A binder for this site on a DUF4911 domain-containing protein from Desulfonatronum has to reconcile two kinds of chemistry. Exposed aromatic and aliphatic side chains on the strands invite burial, but around them lie arginines and glutamates, which are costly to take out of water without a polar partner.

Target sequence: MSESNTGRGPRWSSRIYLRVDPGDIAVMKFFLEACDNLAFLSTISPHTAVARLVFAPDQEIEVRRFLHAVALETPWTEVWSCRGNEP

Starting antibody Fv: VH: QVQLVESGGGVVQPGRSLRLSCAASGFTVSDYNMHWVRQAPGKGLEWVALITYYRGTKYYADSVKGRFTISRDNSKNTVYLQVNTLRAEDTALYYCAREGGDDDYYYDSDLGYWGQGTLVTVSS VL: QSVLTQPPSVSAAPGQMVTISCSGSSSNPDLLGMSWYQHLPGTAPKLLIYDDDKRPSGIPDRFSGSKSGTSVTLGITGLQTGDEADYYCGTFDLDNPRYVFGGGTKLTVL

The two are predicted to dock like this:
């Protein structure tokens, strides 16, 4: 963890919150596992089908490409996202 | 250092429009979610609008939806709030805020940096 | 859709402790972690607490946050006259994407 005096502070993961049908979350996880630790997907709210991707900020382009690549098989809607600190 | 400077406020008649500006320095506005928050006299903070870093998706409070438009000009590193069809209840100090901070731990949607605000007064 | 409820005011003497509660519109599971803001008159709001109980760098440890059930609490110990301000909780609503603030709590230091 970086020290607070390094100009930008410690590295902080980026996050994308997605609405995904609960039945598709496992399929999306399966596709994600083929991407060599690109991101971590977890369920935030099982009642409202909100999932979260957590990833290093410098991987955002590849995470976004992944999401577009799987959209037909696992439809998703972005609810919210925030960028982490740049390394 | 991160700095946000709002401008464009003033005294206007009901039904008129203003464009508020938030000039940013120390970071690139298109890399962060940017918000407008206002405070009417004697009232609390009210969130108004946001523009996201990714694709510039825009969200609005119900009280301003259809009348206000948030936007940004990346070449000027500036966020705007177009405030149309102004009403007496829109009288407020308008703040620009950036999500996140430069501290060790920030989670989603915390408003870590704020400007000093620009005053809009709607008077008949 | 959620509404954040705070007491309208609290007061205590210098050196004492206060707590300020913030309750969501009871069972909205899609609210993100709670933040707390200090708003001193004539200044910009300042982030005190994020993600329910975390302190940004530079915030003294006499400011604390805690969560119990659907309620989040800001605690302030060792009250100083300079702590007299309005305090707001705030969070993001994932179900209806928007930021929401509580109504605010005026702290008076007697």
């Amino acid at each position: 963890m970086s020290e607070s005096n390094t100009g930008r502070g410690p590295r902080w993961s980026s996050r994308i919150y997605l609405r995904v049908d609960p039945g598709d979350i496992a399929v999306m996880k399966f596709f994600l596992e083929a991407c060599d630790n690109l991101a971590f997907l977890s369920t935030i709210s099982p009642h409202t089908a909100v999932a979260r991707l957590v990833f290093a900020p410098d991987q955002e382009i590849e995470v976004r490409r992944f999401l577009h690549a799987v959209a037909l098989e696992t439809p998703w809607t972005e609810v919210w996202s925030c960028r982490g600190n740049e390394p | 250092q991160v700095q946000l400077v709002e401008s464009g406020g003033g005294v206007v008649q009901p039904g008129r429009s203003l464009r508020l500006s938030c000039a940013a320095s120390g970071f690139t506005v298109s890399d962060y979610n940017m918000h407008w928050v206002r405070q009417a006299p004697g009232k609390g903070l009210e969130w108004v609008a946001l523009i996201t870093y990714y694709r510039g998706t825009k969200y609005y409070a119900d009280s301003v939806k259809g009348r206000f438009t948030i936007s940004r000009d990346n070449s000027k590193n500036t966020v705007y709030l177009q405030v149309n069809t102004l009403r007496a209840e829109d009288t407020a100090l308008y703040y620009c805020a950036r999500e996140g901070g430069d501290d060790d731990y920030y989670y989603d949607s915390d408003l870590g940096y704020w400007g000093q605000g620009t005053l809009v007064t709607v008077s008949s | 859709q959620s509404v954040l409820t705070q007491p309208p005011s609290v007061s205590a003497a210098p050196g004492q402790m206060v707590t300020i509660s913030c309750s969501g519109s009871s069972s909205n599971p899609d609210l993100l972690g709670m933040s707390w803001y200090q708003h001193l008159p004539g200044t910009a709001p300042k982030l005190l607490i994020y993600d329910d109980d975390k302190r940004p760098s530079g915030i003294p440890d006499r400011f604390s946050g805690s969560k119990s059930g659907t309620s989040v609490t800001l605690g302030i110990t060792g009250l100083q006259t300079g702590d007299e301000a309005d305090y707001y909780c705030g969070t993001f609503d994932l179900d209806n994407p928007r930021y929401v603030f509580g109504g605010g709590t005026k702290l008076t230091v007697l």

All structures and changes in binding here are computed, not measured. Binder residues carry H: or L: for the heavy or light chain, target residues have no prefix, and numbering is sequential along each chain.

In the starting design, our first baseline, H:N33, H:L50, H:E99, H:S109, L:F92 and L:L94 surround the target's strand residue W80. H:Y53 and H:Y54 face the helix bearing E60 and R64, H:D31 pairs with R83, and H:D108 hydrogen-bonds to Y17.

## H:Y54F and H:Y107I

Predicted affinity decreases from the baseline following H:Y54F and H:Y107I. In CDR-H2, H:Y54 rests against R64, while H:Y107 in CDR-H3 lies on W12 and R15. The variant gives up a hydroxyl at one site and a ring at the other, but without a reliable pose we cannot say which matters.

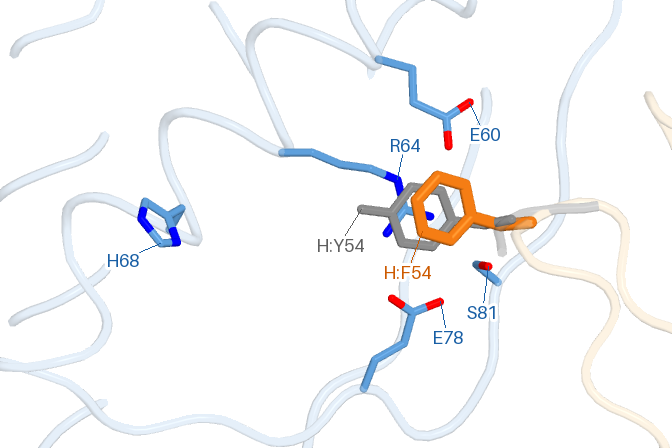
H:Y54F, with the old side chain gray, the new one orange, and target residues E60, R64, H68, E78 and S81 blue. Here and below, any dashes link polar atoms that lie close in one sampled model; the discussion ignores those that don't recur across predictions.

## H:Y53D and H:Y105S

The predicted effect of H:Y53D with H:Y105S on binding is strongly negative. H:Y53 hydrogen-bonds to E60 and R64 and lies along S81, C82 and R83; H:Y105 contacts W12. The new pose is uncertain, but both replacements offer less surface, and aspartate could be repelled by E60.

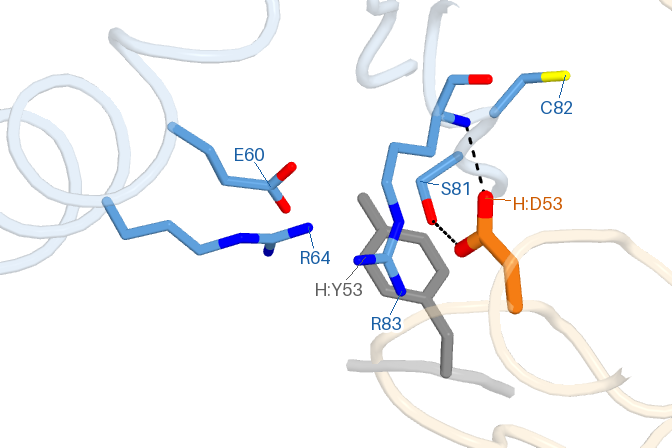
H:Y53D with target residues E60, R64, S81, C82 and R83.

## H:R55L and L:P29L

With H:R55L and L:P29L, the interface is predicted to bind about as before. H:L55 reaches R64, where arginine had no lasting contact, and L:L29 loses proline's faint touch on S45. The pose moves, adding contacts that include a hydrogen bond from H:Y32 to R83, but breaking the H:D31 salt bridge. Gains and losses may cancel, and the baseline stays.

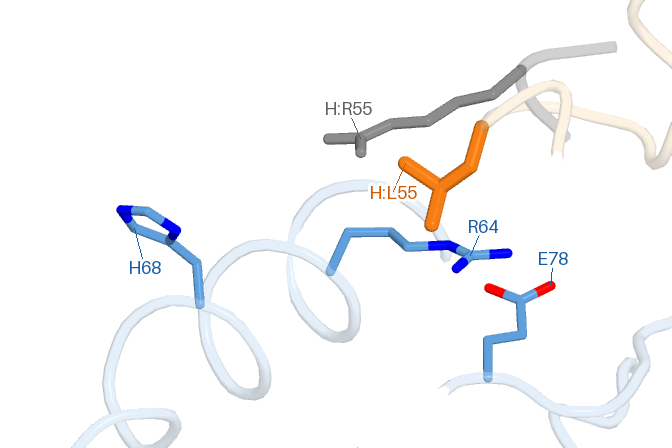
H:R55L with target residues R64, H68 and E78.

## H:D103E and L:S57G

Computed affinity is maintained after H:D103E and L:S57G. H:D103 only grazes P10 and N85, glutamate finds no stable partner, and light-chain position 57 has none before or after. Both sites appear peripheral, and neither substitution is kept.

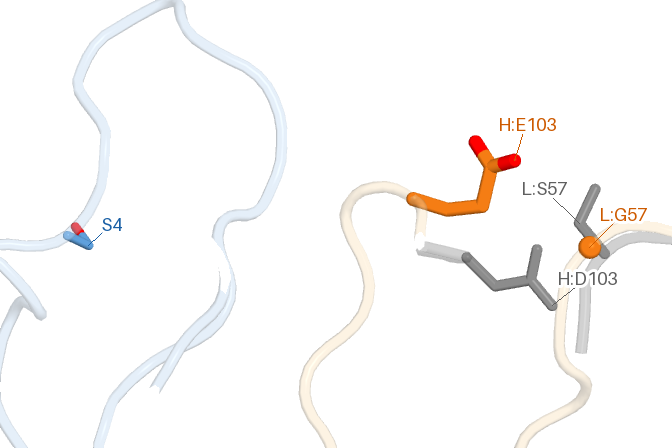
H:D103E and L:S57G with target residue S4.

## H:Y53N and H:Y105E

The effect of H:Y53N and H:Y105E on modelled binding is negative. The variant cannot be placed with confidence. Asparagine is neutral but probably too short to reproduce tyrosine's reach to E60 and R64, while glutamate replaces the ring that lay against W12.

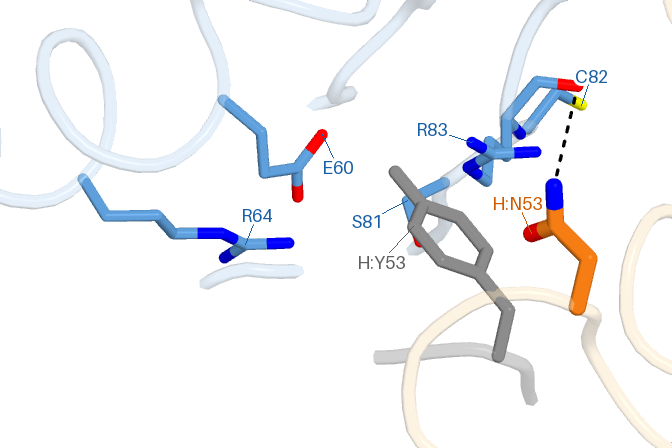
H:Y53N with target residues E60, R64, S81, C82 and R83.

## H:Y53D and H:S109N

The variant carrying H:Y53D and H:S109N is expected to bind worse. It again removes the tyrosine spanning helix and strand, and it enlarges a serine next to W80. No dependable pose emerges. Every replacement of H:Y53 so far accompanies a loss, which suggests the tyrosine matters, although it never changes alone.

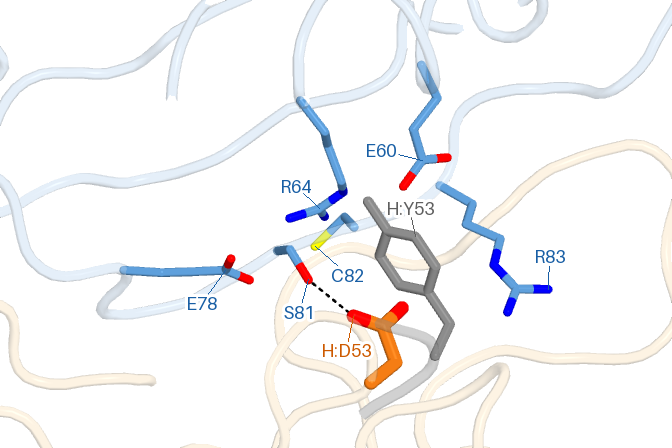
H:Y53D with target residues E60, R64, E78, S81, C82 and R83.

## H:Y54T and L:F92Y

Relative to the baseline, predicted affinity falls with H:Y54T and L:F92Y. Threonine offers R64 no flat face, and the CDR-L3 ring that contacts W80 acquires a hydroxyl that may be awkward to bury. Both explanations are tentative, since the variant's geometry is unresolved.

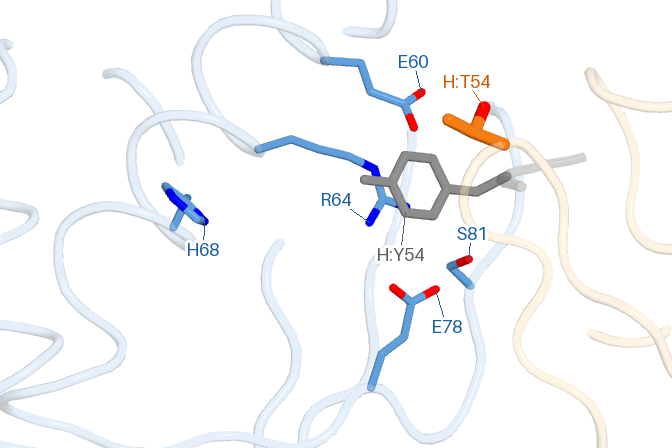
H:Y54T with target residues E60, R64, H68, E78 and S81.

## H:Y107N and L:L94R

H:Y107N and L:L94R together have a negative effect on predicted binding. The original tyrosine covers W12 and R15, and the leucine sits against Y17 and W80. There is no trustworthy new pose, but losing a ring and bringing a charge onto that aromatic patch could each disrupt nonpolar packing.

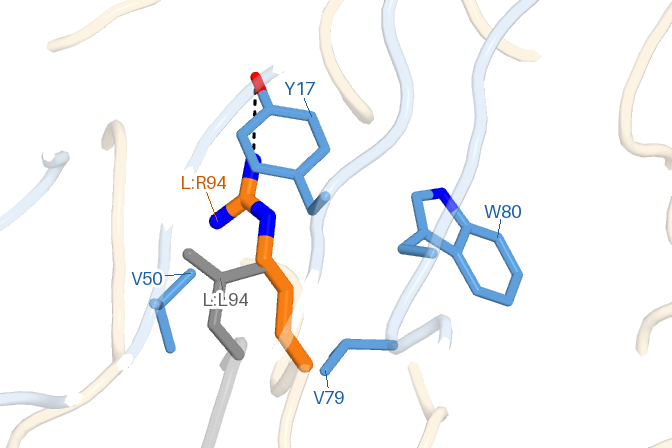
L:L94R with target residues Y17, V50, V79 and W80.

## H:Y54K and L:F92M

For the H:Y54K and L:F92M variant, the modelled interface binds worse. Lysine could place a positive charge near R64, and flexible methionine replaces a rigid ring at W80. The binder's placement is too uncertain to check either idea, and the starting design remains the baseline.

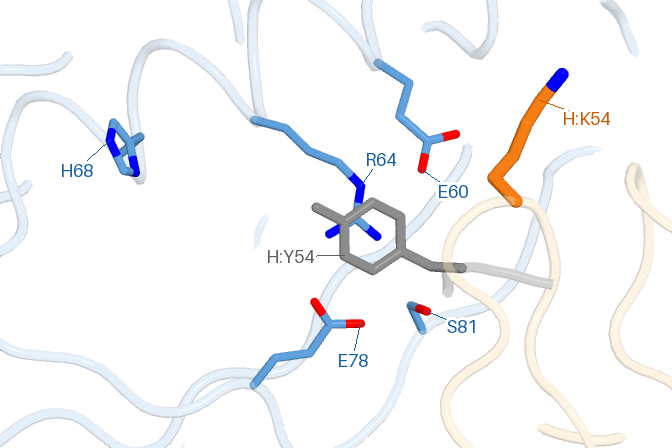
H:Y54K with target residues E60, R64, H68, E78 and S81.

## H:T52N and H:R98S

Predicted affinity increases greatly following H:T52N and H:R98S, and this variant becomes the baseline. Where threonine only brushes W80, H:N52 packs against it and hydrogen-bonds to both the backbone and side chain of S81. An amide, able to donate and accept, suits a strand with exposed polar groups.

Elsewhere, H:Y59 trades its bond to the V79 backbone for contact with W80, H:S109 hydrogen-bonds to W80, and the H:G101 backbone bonds to N85, while H:E99 eases away from W80. The asparagine offers the visible explanation, but H:R98S, with no persistent target contact before or after, could contribute by reshaping the base of CDR-H3.

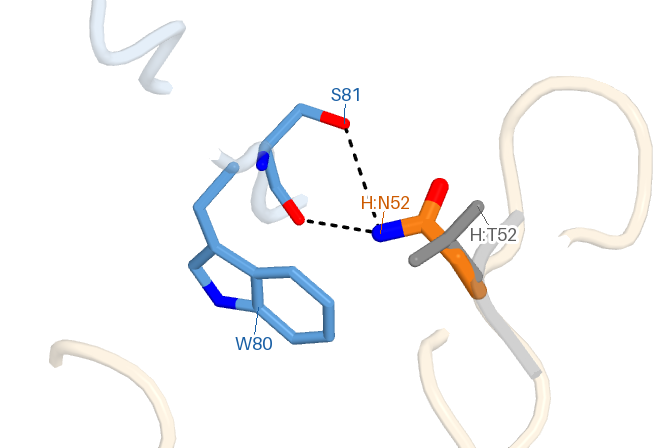
H:T52N with target residues W80 and S81.

## H:Y32L and H:G101E

The computed effect of H:Y32L and H:G101E on binding is negative. In the new baseline H:Y32 lies against R83, which leucine scarcely reaches. H:E101 contacts N85 but lacks glycine's backbone hydrogen bond to it. Losing either the ring against arginine or glycine's conformational freedom could account for the decline.

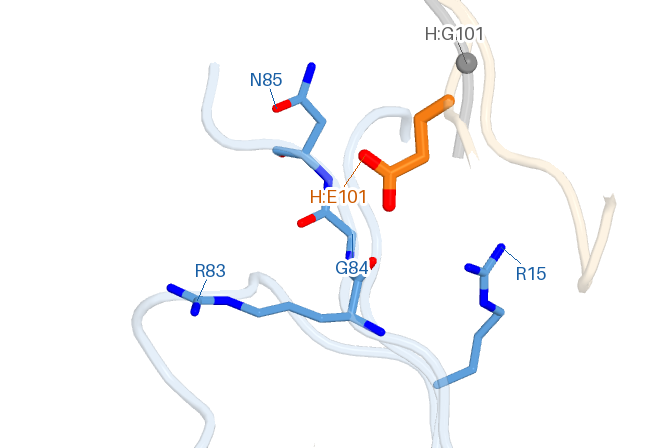
H:G101E with target residues R15, R83, G84 and N85.

## H:Y54R and H:E99K

With H:Y54R and H:E99K, the interface is predicted to bind far worse. H:R54 forms a salt bridge to E78 but still lies against R64, bringing like charges together. H:K99 skims N85, where glutamate skimmed W80 and C82. In the shifted pose H:Y59 regains its bond to V79, but H:Y53 stops packing against E60, and the hydrogen bonds from H:G101 and H:S109 disappear. Added positive charge seems poorly suited to this arginine-rich surface.

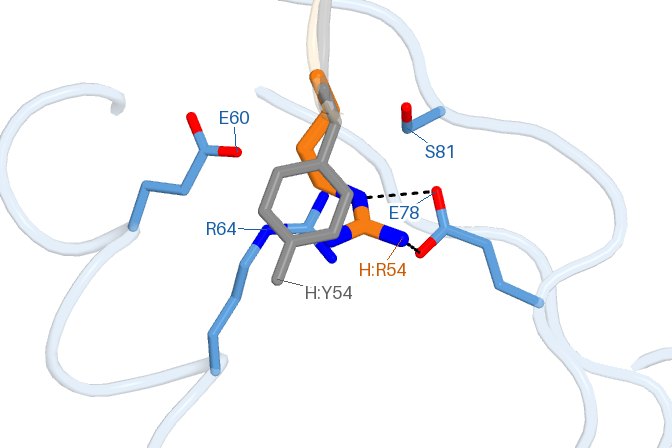
H:Y54R with target residues E60, R64, E78 and S81.

## H:Y32D and H:Y105K

Modelled affinity drops below the baseline after H:Y32D and H:Y105K. H:D32 exchanges packing against R83 for a salt bridge to R8, and H:K105 settles on W12, whereas the tyrosine only grazes R11, S13 and N85. The binder shifts and loses the H:G101 bond to N85. The new contacts apparently fail to repay those losses.

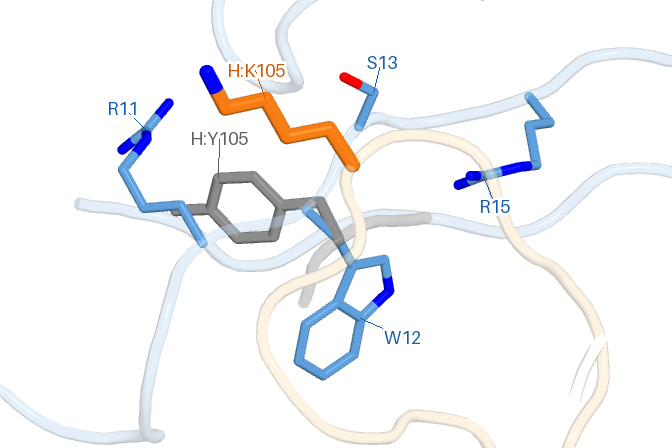
H:Y105K with target residues R11, W12, S13 and R15, the old binder superimposed on the new pose.

## H:L50M and H:Y105V

The effect of H:L50M and H:Y105V on predicted binding is positive, and both are carried forward. Methionine keeps leucine's contact with W80, while valine, like the tyrosine before it, makes only glancing contacts, now with P10, R11 and N85.

As the pose adjusts, H:H35 meets W80 while H:N33 and H:N52 stop packing there. H:Y54 gains contact with E60, H:Y59 bonds to the V79 backbone, and H:Y53 loses its bond to R64. A flexible methionine may let W80 seat better, although the two substitutions are not separated.

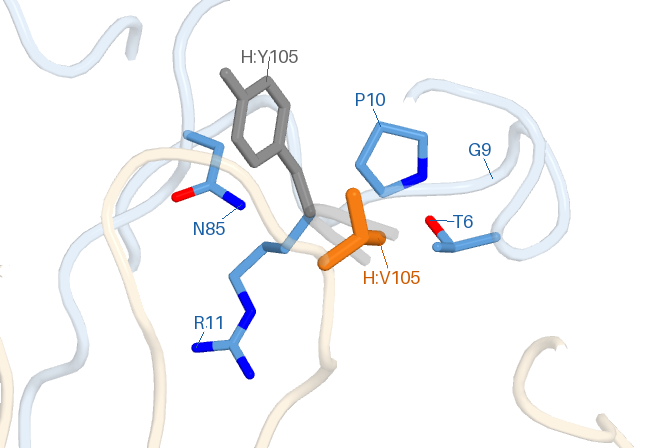
H:Y105V with target residues T6, G9, P10, R11 and N85, the old binder superimposed on the new pose.

## H:Y106R and L:P97K

The H:Y106R and L:P97K variant is expected to bind worse. H:R106 packs against N85, where tyrosine only brushed R11, and L:K97 retains proline's contact with V79. These contacts do not explain the loss; extra positive charge or a less rigid CDR-L3 might.

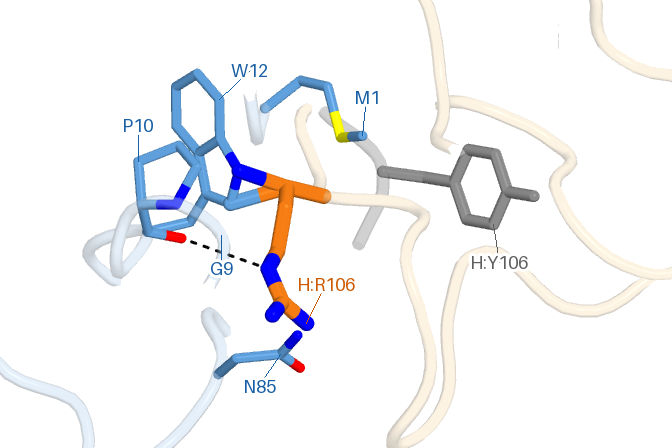
H:Y106R with target residues M1, G9, P10, W12 and N85.

## H:Y54W and L:S27N

Predicted affinity holds at about the baseline level with H:Y54W and L:S27N, and neither is retained. Tryptophan preserves the packing against E60 and R64 and extends to I61, while H:Y59 stops packing against V79. Light-chain position 27 has no lasting target contact either way. The helix seems to tolerate a larger ring without rewarding it.

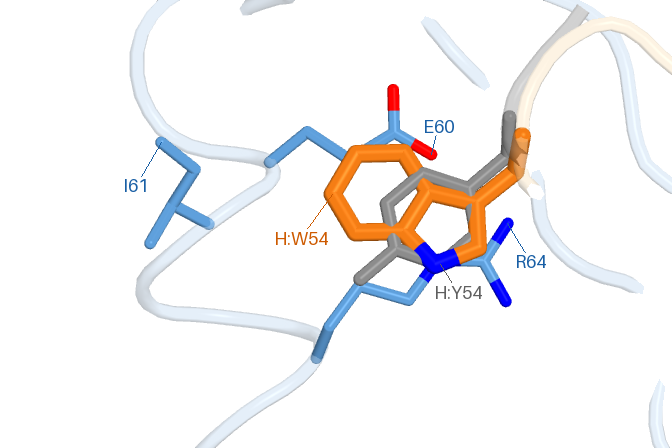
H:Y54W with target residues E60, I61 and R64.

## H:D108Q and L:D30E

The computed effect of H:D108Q and L:D30E on binding is neutral, so the baseline stands. Glutamine still lies against R15 and hydrogen-bonds to Y17, but forfeits aspartate's salt bridge to R15. The longer L:E30 moves its hydrogen bond from T48 to S45 and touches both. H:S109 gains a bond to W80 as H:Y59 loses packing against V79, and these exchanges may simply balance.

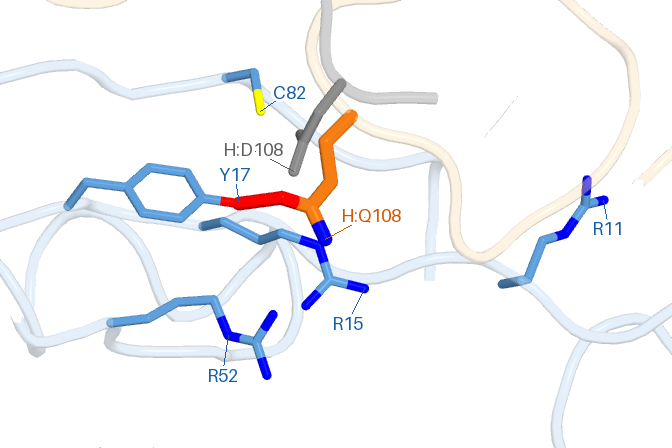
H:D108Q with target residues R11, R15, Y17, R52 and C82.

## H:V105D and L:F92N

For the H:V105D and L:F92N variant, the interface is predicted to bind better, and both substitutions are kept. Aspartate replaces valine's marginal contacts with a salt bridge to R8, in the target's basic N-terminal loop. The smaller L:N92 lets go of V79 but stays against W80, which gains L:L94 as a partner and loses H:H35. Charge pairing is a plausible cause, though repacking around W80 may also contribute.

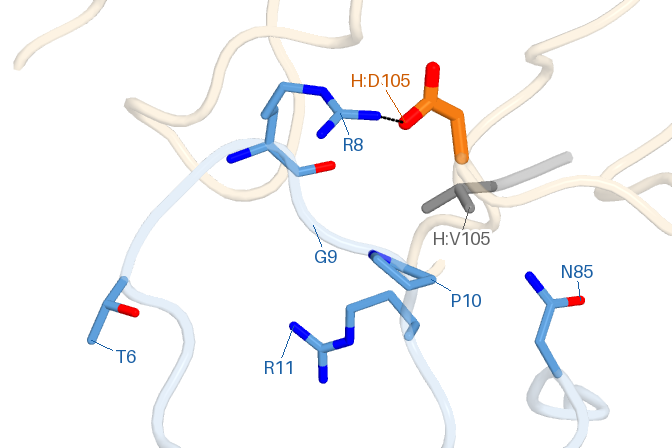
H:V105D with target residues T6, R8, G9, P10, R11 and N85.

## What the target wants

The best design overall carries H:L50M, H:T52N, H:R98S, H:Y105D (by way of valine) and L:F92N. It is predicted to bind far better than the start, and its interface is modelled with confidence.

Final design: VH: QVQLVESGGGVVQPGRSLRLSCAASGFTVSDYNMHWVRQAPGKGLEWVAMINYYRGTKYYADSVKGRFTISRDNSKNTVYLQVNTLRAEDTALYYCASEGGDDDDYYDSDLGYWGQGTLVTVSS VL: QSVLTQPPSVSAAPGQMVTISCSGSSSNPDLLGMSWYQHLPGTAPKLLIYDDDKRPSGIPDRFSGSKSGTSVTLGITGLQTGDEADYYCGTNDLDNPRYVFGGGTKLTVL

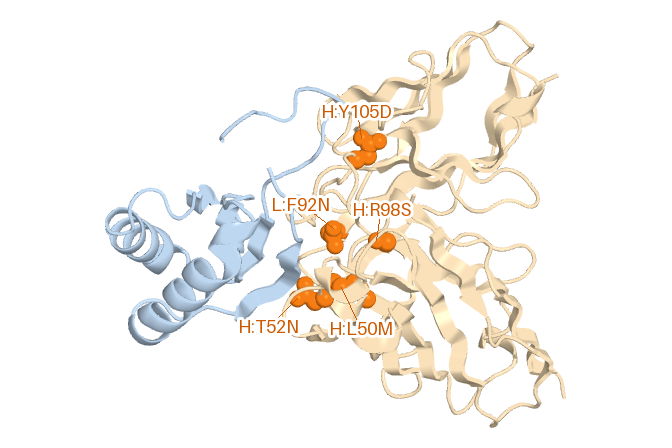
The final complex, with the target pale blue, the binder pale orange, and side chains that differ from the start as orange spheres.

Because substitutions come in pairs, the preferences at single positions are inferences. At the centre, the predictions favor nonpolar cover for Y17, V79 and W80, supplied by H:M50, H:Y59, L:L32, L:L94 and L:P97, with room for a small amide at L:N92. Beside this patch they favor short, neutral hydrogen-bonding groups, H:N33 and H:N52, directed at S81. The largest predicted gain comes when H:N52 arrives together with H:S98.

Toward the helix and R83, they favor aromatic faces: H:Y32, H:Y53, and tyrosine or tryptophan at heavy-chain position 54. Around the rim they favor carboxylates facing the target's arginines, with H:D31 at R83, H:D105 at R8, H:D108 at R15 and L:D51 at R11. A single salt bridge is not decisive, however, since some variants lose one at no net predicted cost and others gain one yet fare worse.

The predictions argue against replacing those aromatic rings with small or charged side chains, and against adding lysine or arginine at the interface, which accompanies weaker predicted binding in every variant that does so.